Engineer: The target is the Activator of Hsp90 ATPase homologue 1/2-like C-terminal domain-containing protein from Croceivirga radicis.

Target sequence: MLNKDSFHLTRTANAQHTLLWETYTNPDHIKHWNYPSYDWKCIDIEVNLKEGGFFKCKLQSVKDDFLLEFNAVFNKVITNRLLDFTESYGRNFIMEFTPNENGCIIMHKADYESQNSVKVQQEYISLIIDNYITYSEKLQQSLL

Starting minibinder: MTERERIEAILDLLSEEAEEKYDELQELRDSGDWTEEDEEALSEVISTYMRVDQARRKLAAKQ

Modelled complex:
């Protein structure tokens, strides 16, 4: 049964949970995966990784000067296991990292925006998470 | 019609058009007839969503 207020996504990643934590929280990594297509760049990334710390970035269109701002505050940070954060318009997000035998189970919850298409929101969220996992798996492979 | 109402109507129209296009693209994806042009169209649907979402947020912040 799906939660009507939030999208819930589960993925298995072929990378260690500690690497997945690093690639999700380090601005030098985030810029490589946090966009839905090459029409966008993720810039001005700030991560203050503690309860009450800011999680901020911008998505800039490569076609014009349009900017989308993401501004959030961490509610909970459990190193290598859990991030809980709320963006400035009240949508809450959770990332959970659960190690398993050969990698990590990623569980992601993302609140919907109420006025936009649920289907398009799910596509956007899935694209970003899958970019993140693909990037992380490539990095893990390069270290083996 | 107020300026806010005009902007909201435009955003609603863009959102509806993006969803209609997304539904068309999903049918193509499900049928296996997916091309580079379809990939570009999906990117445009996502970009429209992102622009509409940001515009709605700015409008809400102004009350």
């Amino acid at each position: 049964m799906l939660n009507k207020d939030s999208f819930h996504l589960t993925r298995t990643a072929n990378a260690q949970h500690t690497l997945l934590w690093e690639t999700y929280t380090n601005p030098d990594h985030i810029k490589h995966w946090n966009y839905p297509s090459y029409d966008w760049k993720c810039i001005d990334i700030e991560v203050n990784l503690k309860e009450g710390g800011f999680f901020k970035c911008k998505l800039q269109s490569v076609k014009d000067d349009f900017l989308l701002e993401f501004n959030a505050v961490f509610n909970k940070v459990i190193t290598n296991r859990l991030l809980d954060f709320t963006e400035s318009y009240g949508r809450n997000f959770i990332m959970e990292f659960t190690p398993n035998e050969n990698g990590c189970i990623i569980m992601h919850k993302a609140d919907y925006e109420s006025q936009n298409s649920v289907k398009v929101q799910q596509e956007y969220i899935s694209l970003i998470i899958d970019n993140y996992i693909t990037y992380s798996e490539k990095l893990q492979q390069s270290l083996l | 019609m107020t300026e806010r109402e005009r902007i909201e109507a435009i955003l609603d129209l863009l959102s509806e058009e993006a969803e209609e296009k997304y539904d068309e693209l999903q049918e193509l994806r499900d049928s296996g007839d997916w091309t580079e042009e379809d990939e570009e169209a999906l990117s445009e649907v996502i970009s429209t969503y992102m622009r509409v979402d940001q515009a709605r947020r700015k409008l809400a912040a102004k009350q």

Analyst: Every structure and binding outcome here is a computed prediction, not a measurement.

Engineer: Is this binder improved by S15H+S47A+D53E?

Analyst: It appears not; predicted binding worsens sharply. In the parent sequence, S15 on helix 1 grazes target Q115, N116 and S117. On helix 2, S47 hydrogen-bonds to target W40 and D53 forms a salt bridge with target R91. Alanine cannot make that hydrogen bond, but the variant has no reliable pose, so the cause stays open.

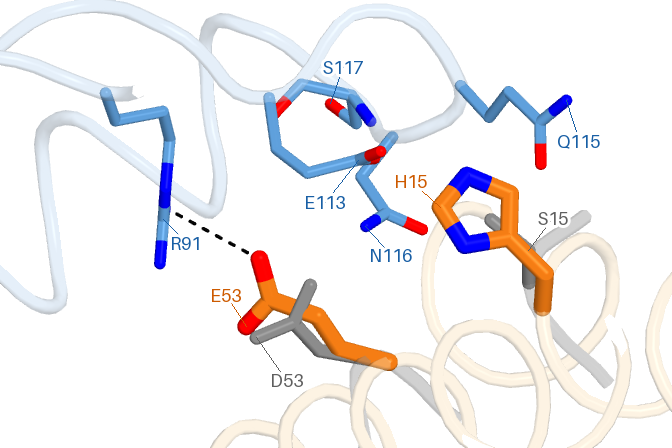
D53E and S15H near target R91, E113 and N116, with old side chains gray, new ones orange and target residues blue. Only one of the repeated predictions is pictured each time, with dashes for its possible hydrogen bonds; some don't hold up in repeat predictions, and the text doesn't count them.

Engineer: Consider V45Q+S47D+Q54E. Does it raise, lower or preserve binding?

Analyst: It lowers predicted binding greatly. These helix 2 edits weaken the binder's packing from position 45 onto target V120, while D47 keeps the bond to target W40 and E54 still lies against target F66 and L68. Salt bridges to target K119 and E87 disappear. Adding charge beside nonpolar side chains may be costly, since it means shedding water.

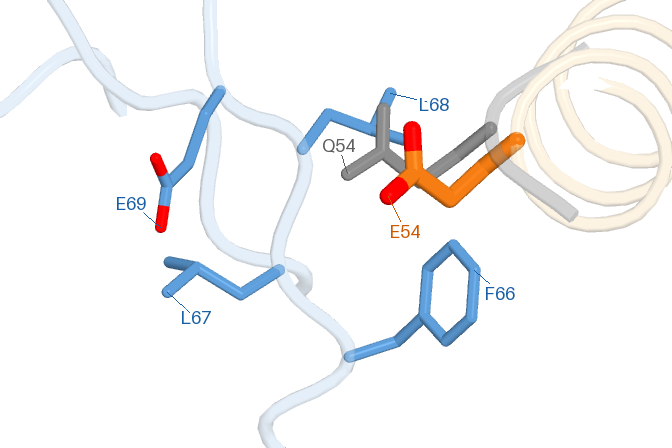
Q54E beside target F66 and L68.

Engineer: I'm deciding whether to order S15E+E19K+Y22E. Does it bind better or worse than the parent sequence?

Analyst: Far worse in the prediction, with no dependable pose. Binder E19 originally pairs with target K119, and Y22 covers target K119, V120 and E123, hydrogen-bonding to the last. The edits would put lysine near lysine and glutamate near glutamate, so repulsion is a plausible cause.

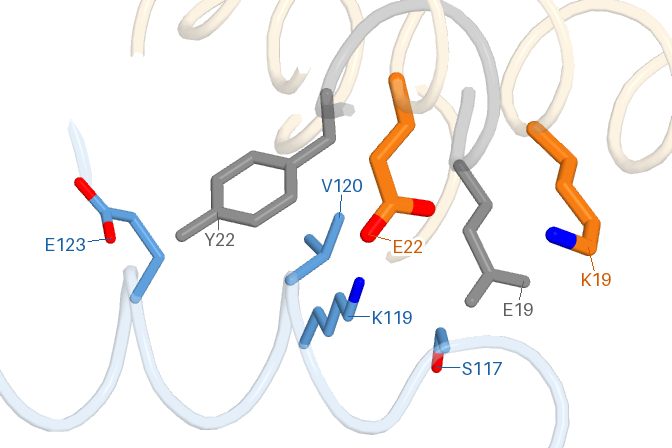
Y22E and E19K near target K119, V120 and E123.

Engineer: Does binding get worse or better with E44K+S47F+Q54W?

Analyst: Worse, most likely. Binder E44 has a salt bridge to target K63, whereas K44 finds no lasting partner. F47 packs against target W40 and S61 but gives up serine's hydrogen bond, and W54 meets the same target F66 and L68 as glutamine. The added bulk seems not to repay the lost polar contacts.

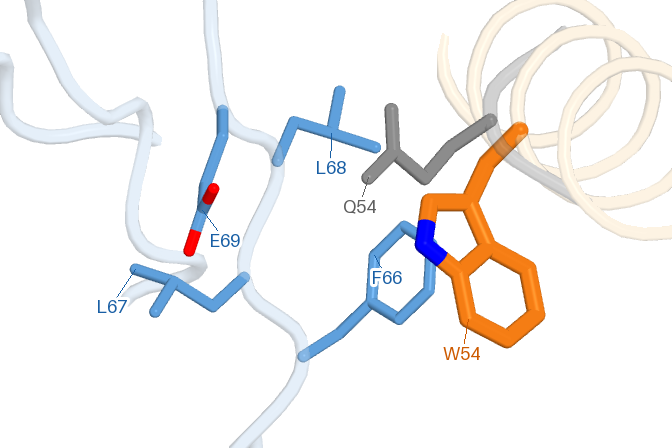
Q54W against target F66 and L68.

Engineer: Does E19R+Y49W+R57F compromise binding?

Analyst: No, it is predicted to roughly match the parent sequence, which stays. Binder W49 keeps tyrosine's contacts with target N116, V120, Q121 and Y124, suggesting either ring fits. R19 loses the salt bridge to target K119. F57 gives up the one to target E87, but packs against target L2, Y89 and R91 and removes a positive charge near R91. Gains and losses may cancel.

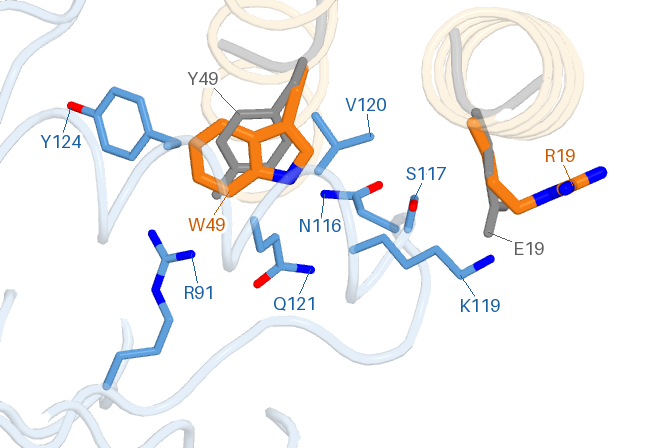
Y49W and E19R near target S117, K119, V120 and Y124.

Engineer: Estimate whether S47D+R51K+R56G improves, impairs or maintains binding.

Analyst: It likely impairs it. Binder D47 gains a salt bridge to target K63 but sits near the negative target D39. K51 keeps arginine's pairing with target D64, trading a hydrogen bond to target S61 for packing on W40. G56 abandons arginine's contacts with target Q115 and N116, and glycine may also loosen helix 2.

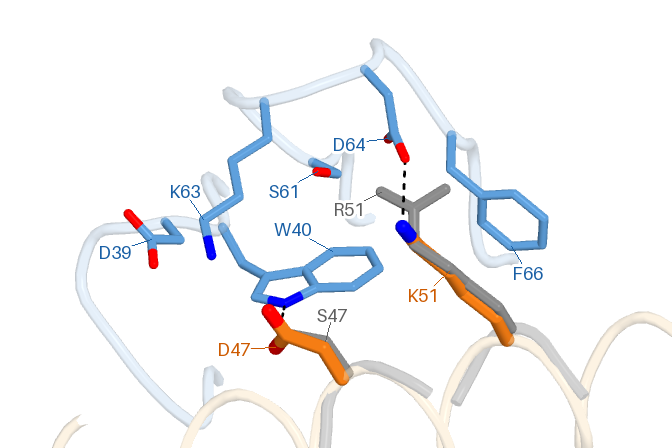
R51K and S47D among target D39, W40, K63 and D64.

Engineer: Is the binder improved by E19Q+Y22F+S47N?

Analyst: It appears not; modelled binding worsens. Binder Q19 exchanges the salt bridge to target K119 for a hydrogen bond to S117, and F22 keeps tyrosine's packing without its bond to target E123. N47 adds hydrogen bonds to target S37 and D39. Binder D23 also loses target K119, so that lysine forfeits both acidic partners, which may contribute.

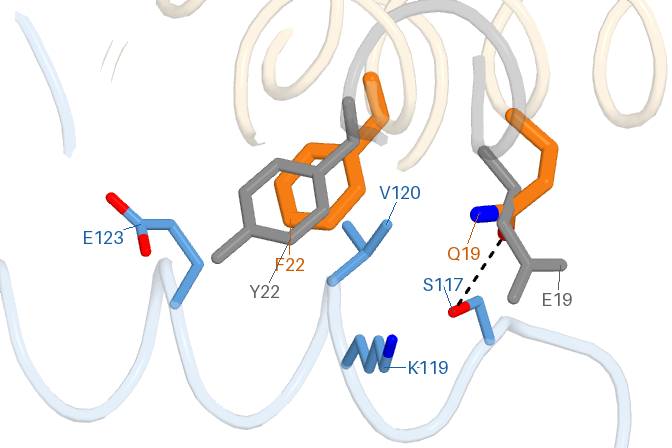
Y22F and E19Q beside target S117, K119 and E123.

Engineer: Consider I46L+Y49L+R57K. Does it raise, lower or preserve binding?

Analyst: It lowers computed binding by a wide margin. Binder I46 reaches target P36, E123, Y124 and L127, while L46 retains only E123. L49 loses tyrosine's reach to target Q121 and Y124. K57 drops the salt bridge to target E87 yet stays near the positive R91. With both leucines missing target Y124, poorer hydrophobic packing is a reasonable inference.

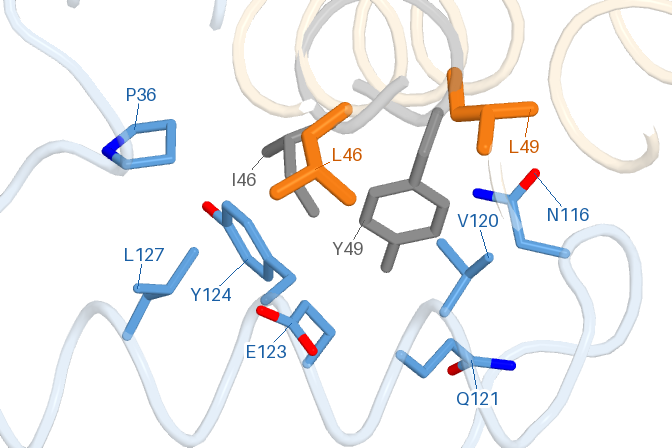
Y49L and I46L around target P36, V120, Y124 and L127.

Engineer: I'm weighing an order of Y22L+R51K+R57H. Does it bind better or worse than the parent sequence?

Analyst: Better; predicted binding improves, and this becomes the parent sequence. Binder L22 keeps the packing on target K119, V120 and E123, while binder Q26 takes over hydrogen bonding to E123. K51 holds target D64 and F66 and adds W40. H57 stays on target Y89, losing the salt bridge to E87 but also the like charge near R91. Binder S43 gains bonds to target S37 and D39, though E19 loses target K119. No edit can be credited alone.

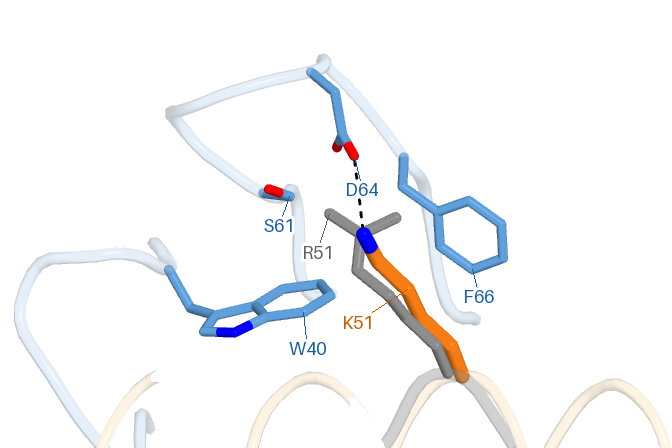
R51K among target W40, S61, D64 and F66.

Engineer: Does binding get worse or better with S15Y+L22M+V45L?

Analyst: Much worse, most likely. Binder Y15 turns a glancing contact into packing on target Q115, N116 and S117. M22 keeps leucine's partners, and L45 engages target V120, which valine now only brushes. Binder Q26 loses its bond to target E123, but the contacts hardly explain so large a drop.

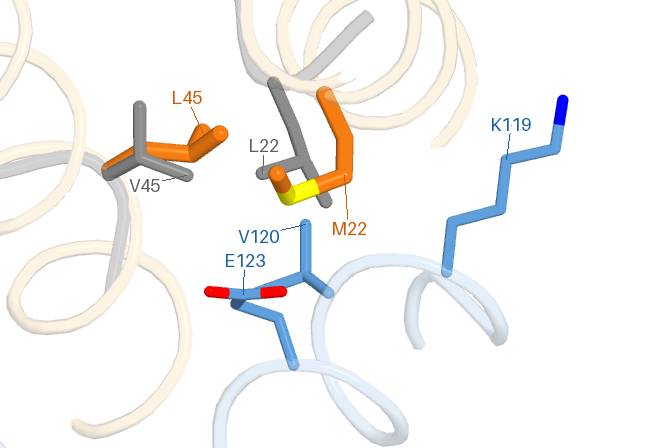
L22M and V45L beside target K119, V120 and E123.

Engineer: Does L42Y+R56F+H57Y compromise binding?

Analyst: Yes, severely, according to the prediction. Binder Y42 adds a hydrogen bond to leucine's packing on target E123, and Y57 extends from target Y89 to R91 and E113. However, F56 loses arginine's bond to target N116, binder S43 loses its two hydrogen bonds, and I46 leaves target L127. The three rings may disturb how helix 2 sits.

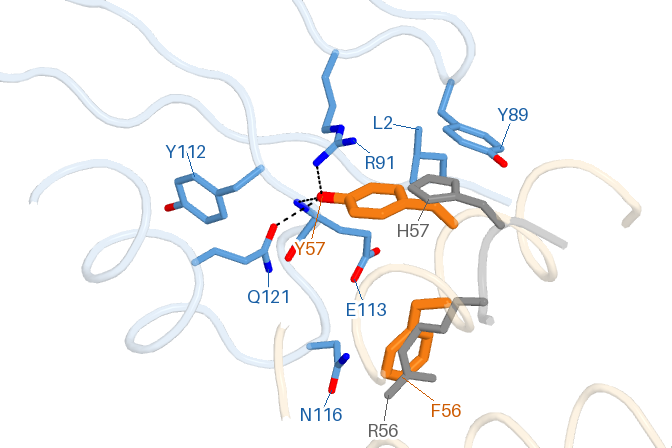
H57Y and R56F near target Y89, R91, E113 and N116.

Engineer: Estimate whether S43Q+I46N+H57F improves, impairs or maintains binding.

Analyst: It likely impairs it greatly. Binder Q43 packs against target S37 and Y38 in place of serine's hydrogen bonds, and F57 adds target R91 and E113 to its contact with Y89. N46 only skims target P36, E123, Y124 and L127. A small polar amide probably suits that largely hydrophobic patch less than isoleucine does.

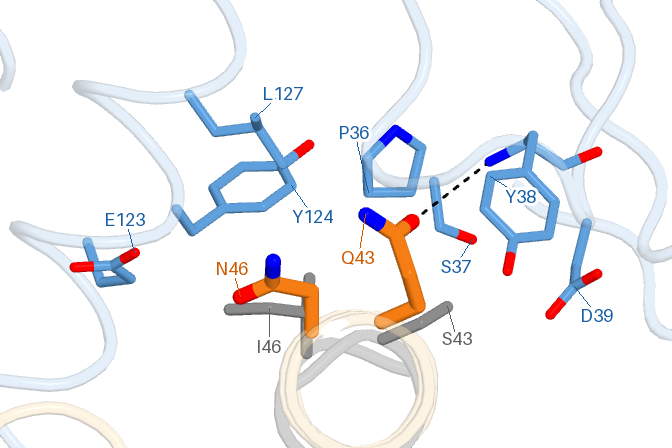
I46N and S43Q near target P36, S37, Y124 and L127.

Engineer: Is the binder improved by D23Y+D53Y+Q54F?

Analyst: It appears not; expected binding falls. Binder Y23 replaces a salt bridge to target K119 with packing. Y53 gives up a hydrogen bond to target N116 to reach Y89, R91 and E113. F54 packs against target L68, E69 and Y89 but loses glutamine's bond to the target backbone. Binder R56 loses its bond to target N116 too, so the rings may displace useful polar contacts.

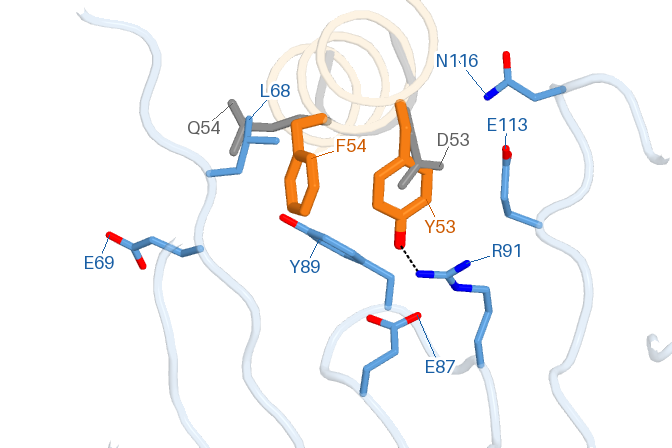
D53Y and Q54F near target L68, Y89, R91 and N116.

Engineer: Consider M50Y+K51R+H57M. Does it raise, lower or preserve binding?

Analyst: It lowers predicted binding steeply. Binder Y50 meets the same target P36, W40, L59, L68 and Y124 as methionine. R51 regains target S61 but leaves W40, and M57 stays on target Y89. Such similar contacts explain little, though a rigid ring may crowd the hollow around position 50.

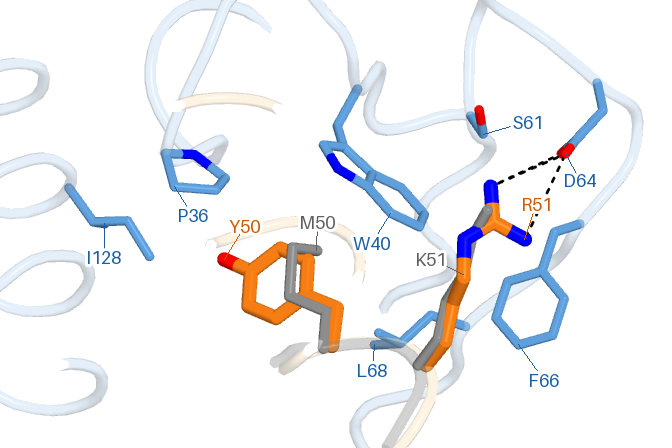
M50Y and K51R among target P36, W40, D64 and L68.

Engineer: Suppose I order S15N+D23I+I46M. Does it bind better or worse than the parent sequence?

Analyst: Better in the prediction, so these edits carry forward into a new parent sequence. Where serine made little contact, binder N15 packs against target N116 and S117 and hydrogen-bonds to the S117 backbone. I23 swaps the salt bridge to target K119 for packing. M46 keeps all of isoleucine's partners, including target Y124 and L127, and its flexible chain may fit them more comfortably. The gain belongs to the edits together.

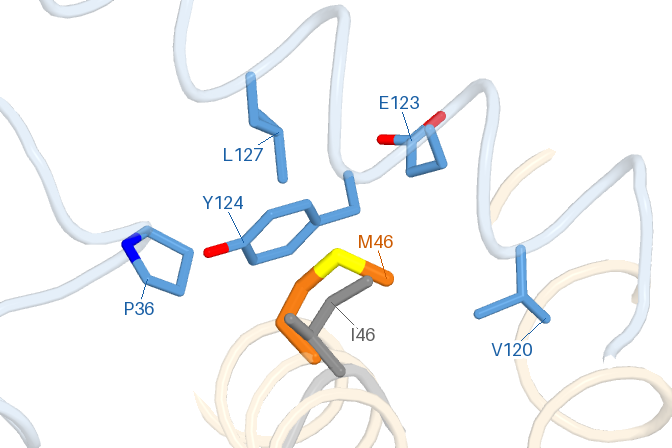
I46M against target P36, E123, Y124 and L127.

Engineer: Does binding get worse or better with S43N+M50A+D53S?

Analyst: Most likely neither, so the parent sequence stays. Binder N43 turns faint contacts into packing on target S37 and a hydrogen bond to Y38. A50 loses target W40 but still touches P36, L68 and Y124. S53 trades the salt bridge to target R91 for a hydrogen bond to E113. New bonds from binder S47, Y49 and R56 may offset the losses.

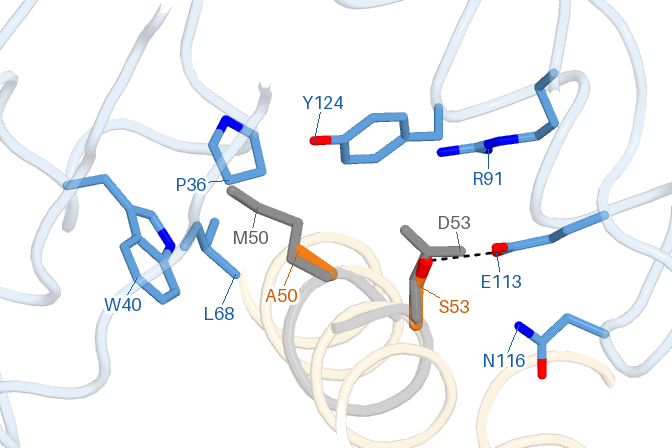
M50A and D53S near target W40, L68, R91 and E113.

Engineer: Does E19D+L22N+L42M compromise binding?

Analyst: Yes, predicted binding falls drastically, and no trustworthy pose emerges. In the parent sequence, E19 hydrogen-bonds to target S117, L22 covers target K119, V120 and E123, and L42 rests on target E123. Aspartate shortens the reach and asparagine removes a hydrophobic surface, but either explanation is conjecture.

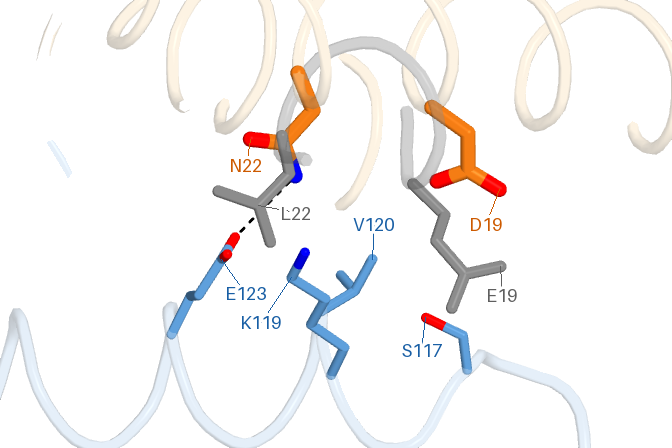
L22N and E19D near target S117, K119, V120 and E123.

Engineer: Estimate whether E36P+S43N+S47R improves, impairs or maintains binding.

Analyst: It likely maintains it, and the parent sequence is kept. Binder position 36 has no stable target contact either way, and N43 settles against target S37. R47 exchanges serine's hydrogen bond to target W40 for salt bridges to D39 and D64. Meanwhile binder E44 loses target K63 and K51 leaves target W40, which may even things out.

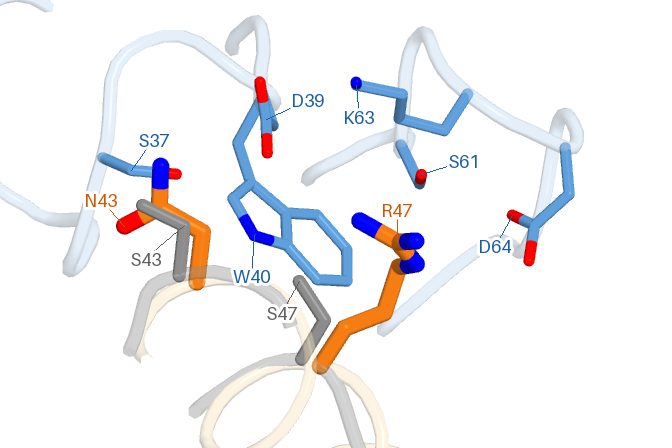
S47R and S43N near target S37, D39, W40 and D64.

Engineer: Which design comes out best overall?

Analyst: The one combining Y22L+R51K+R57H with S15N+D23I+I46M. It has a confidently modelled interface and is predicted to bind far better than the starting binder.

Final sequence: MTERERIEAILDLLNEEAEEKLIELQELRDSGDWTEEDEEALSEVMSTYMKVDQARHKLAAKQ

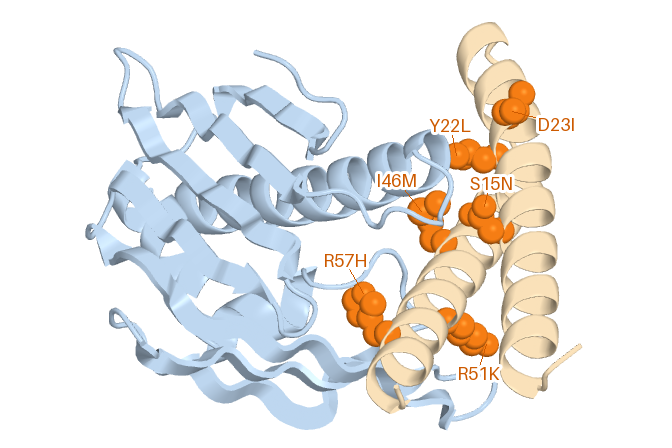
The whole final complex, with the target pale blue, the binder pale orange and side chains that differ from the start as orange spheres.

Engineer: What does this target want from a binder?

Analyst: Edits come in groups, so each preference is an inference. The predictions favor a hydrophobic center on helix 2 around target Y124: methionine or isoleucine at binder position 46, an aromatic ring at 49, and methionine at 50, where alanine is tolerated in one combination.

Around that center, they favor serine or arginine at binder position 47 by target W40, lysine at 51 for target D64, glutamine at 54 over target F66 and L68, arginine at 56 for target N116, and histidine at 57 on target Y89. On helix 1, they favor asparagine at 15 for the target S117 backbone, leucine at 22 and isoleucine at 23 against target K119, and Q26 and R29 as partners for target E123.

They disfavor variants with short polar residues at binder position 22 or 46, leucines at both 46 and 49, aspartate at 47, tyrosine at 50, or no arginine at 56. Adding several aromatic rings around the rim also fares poorly in the models, even when it creates new contacts.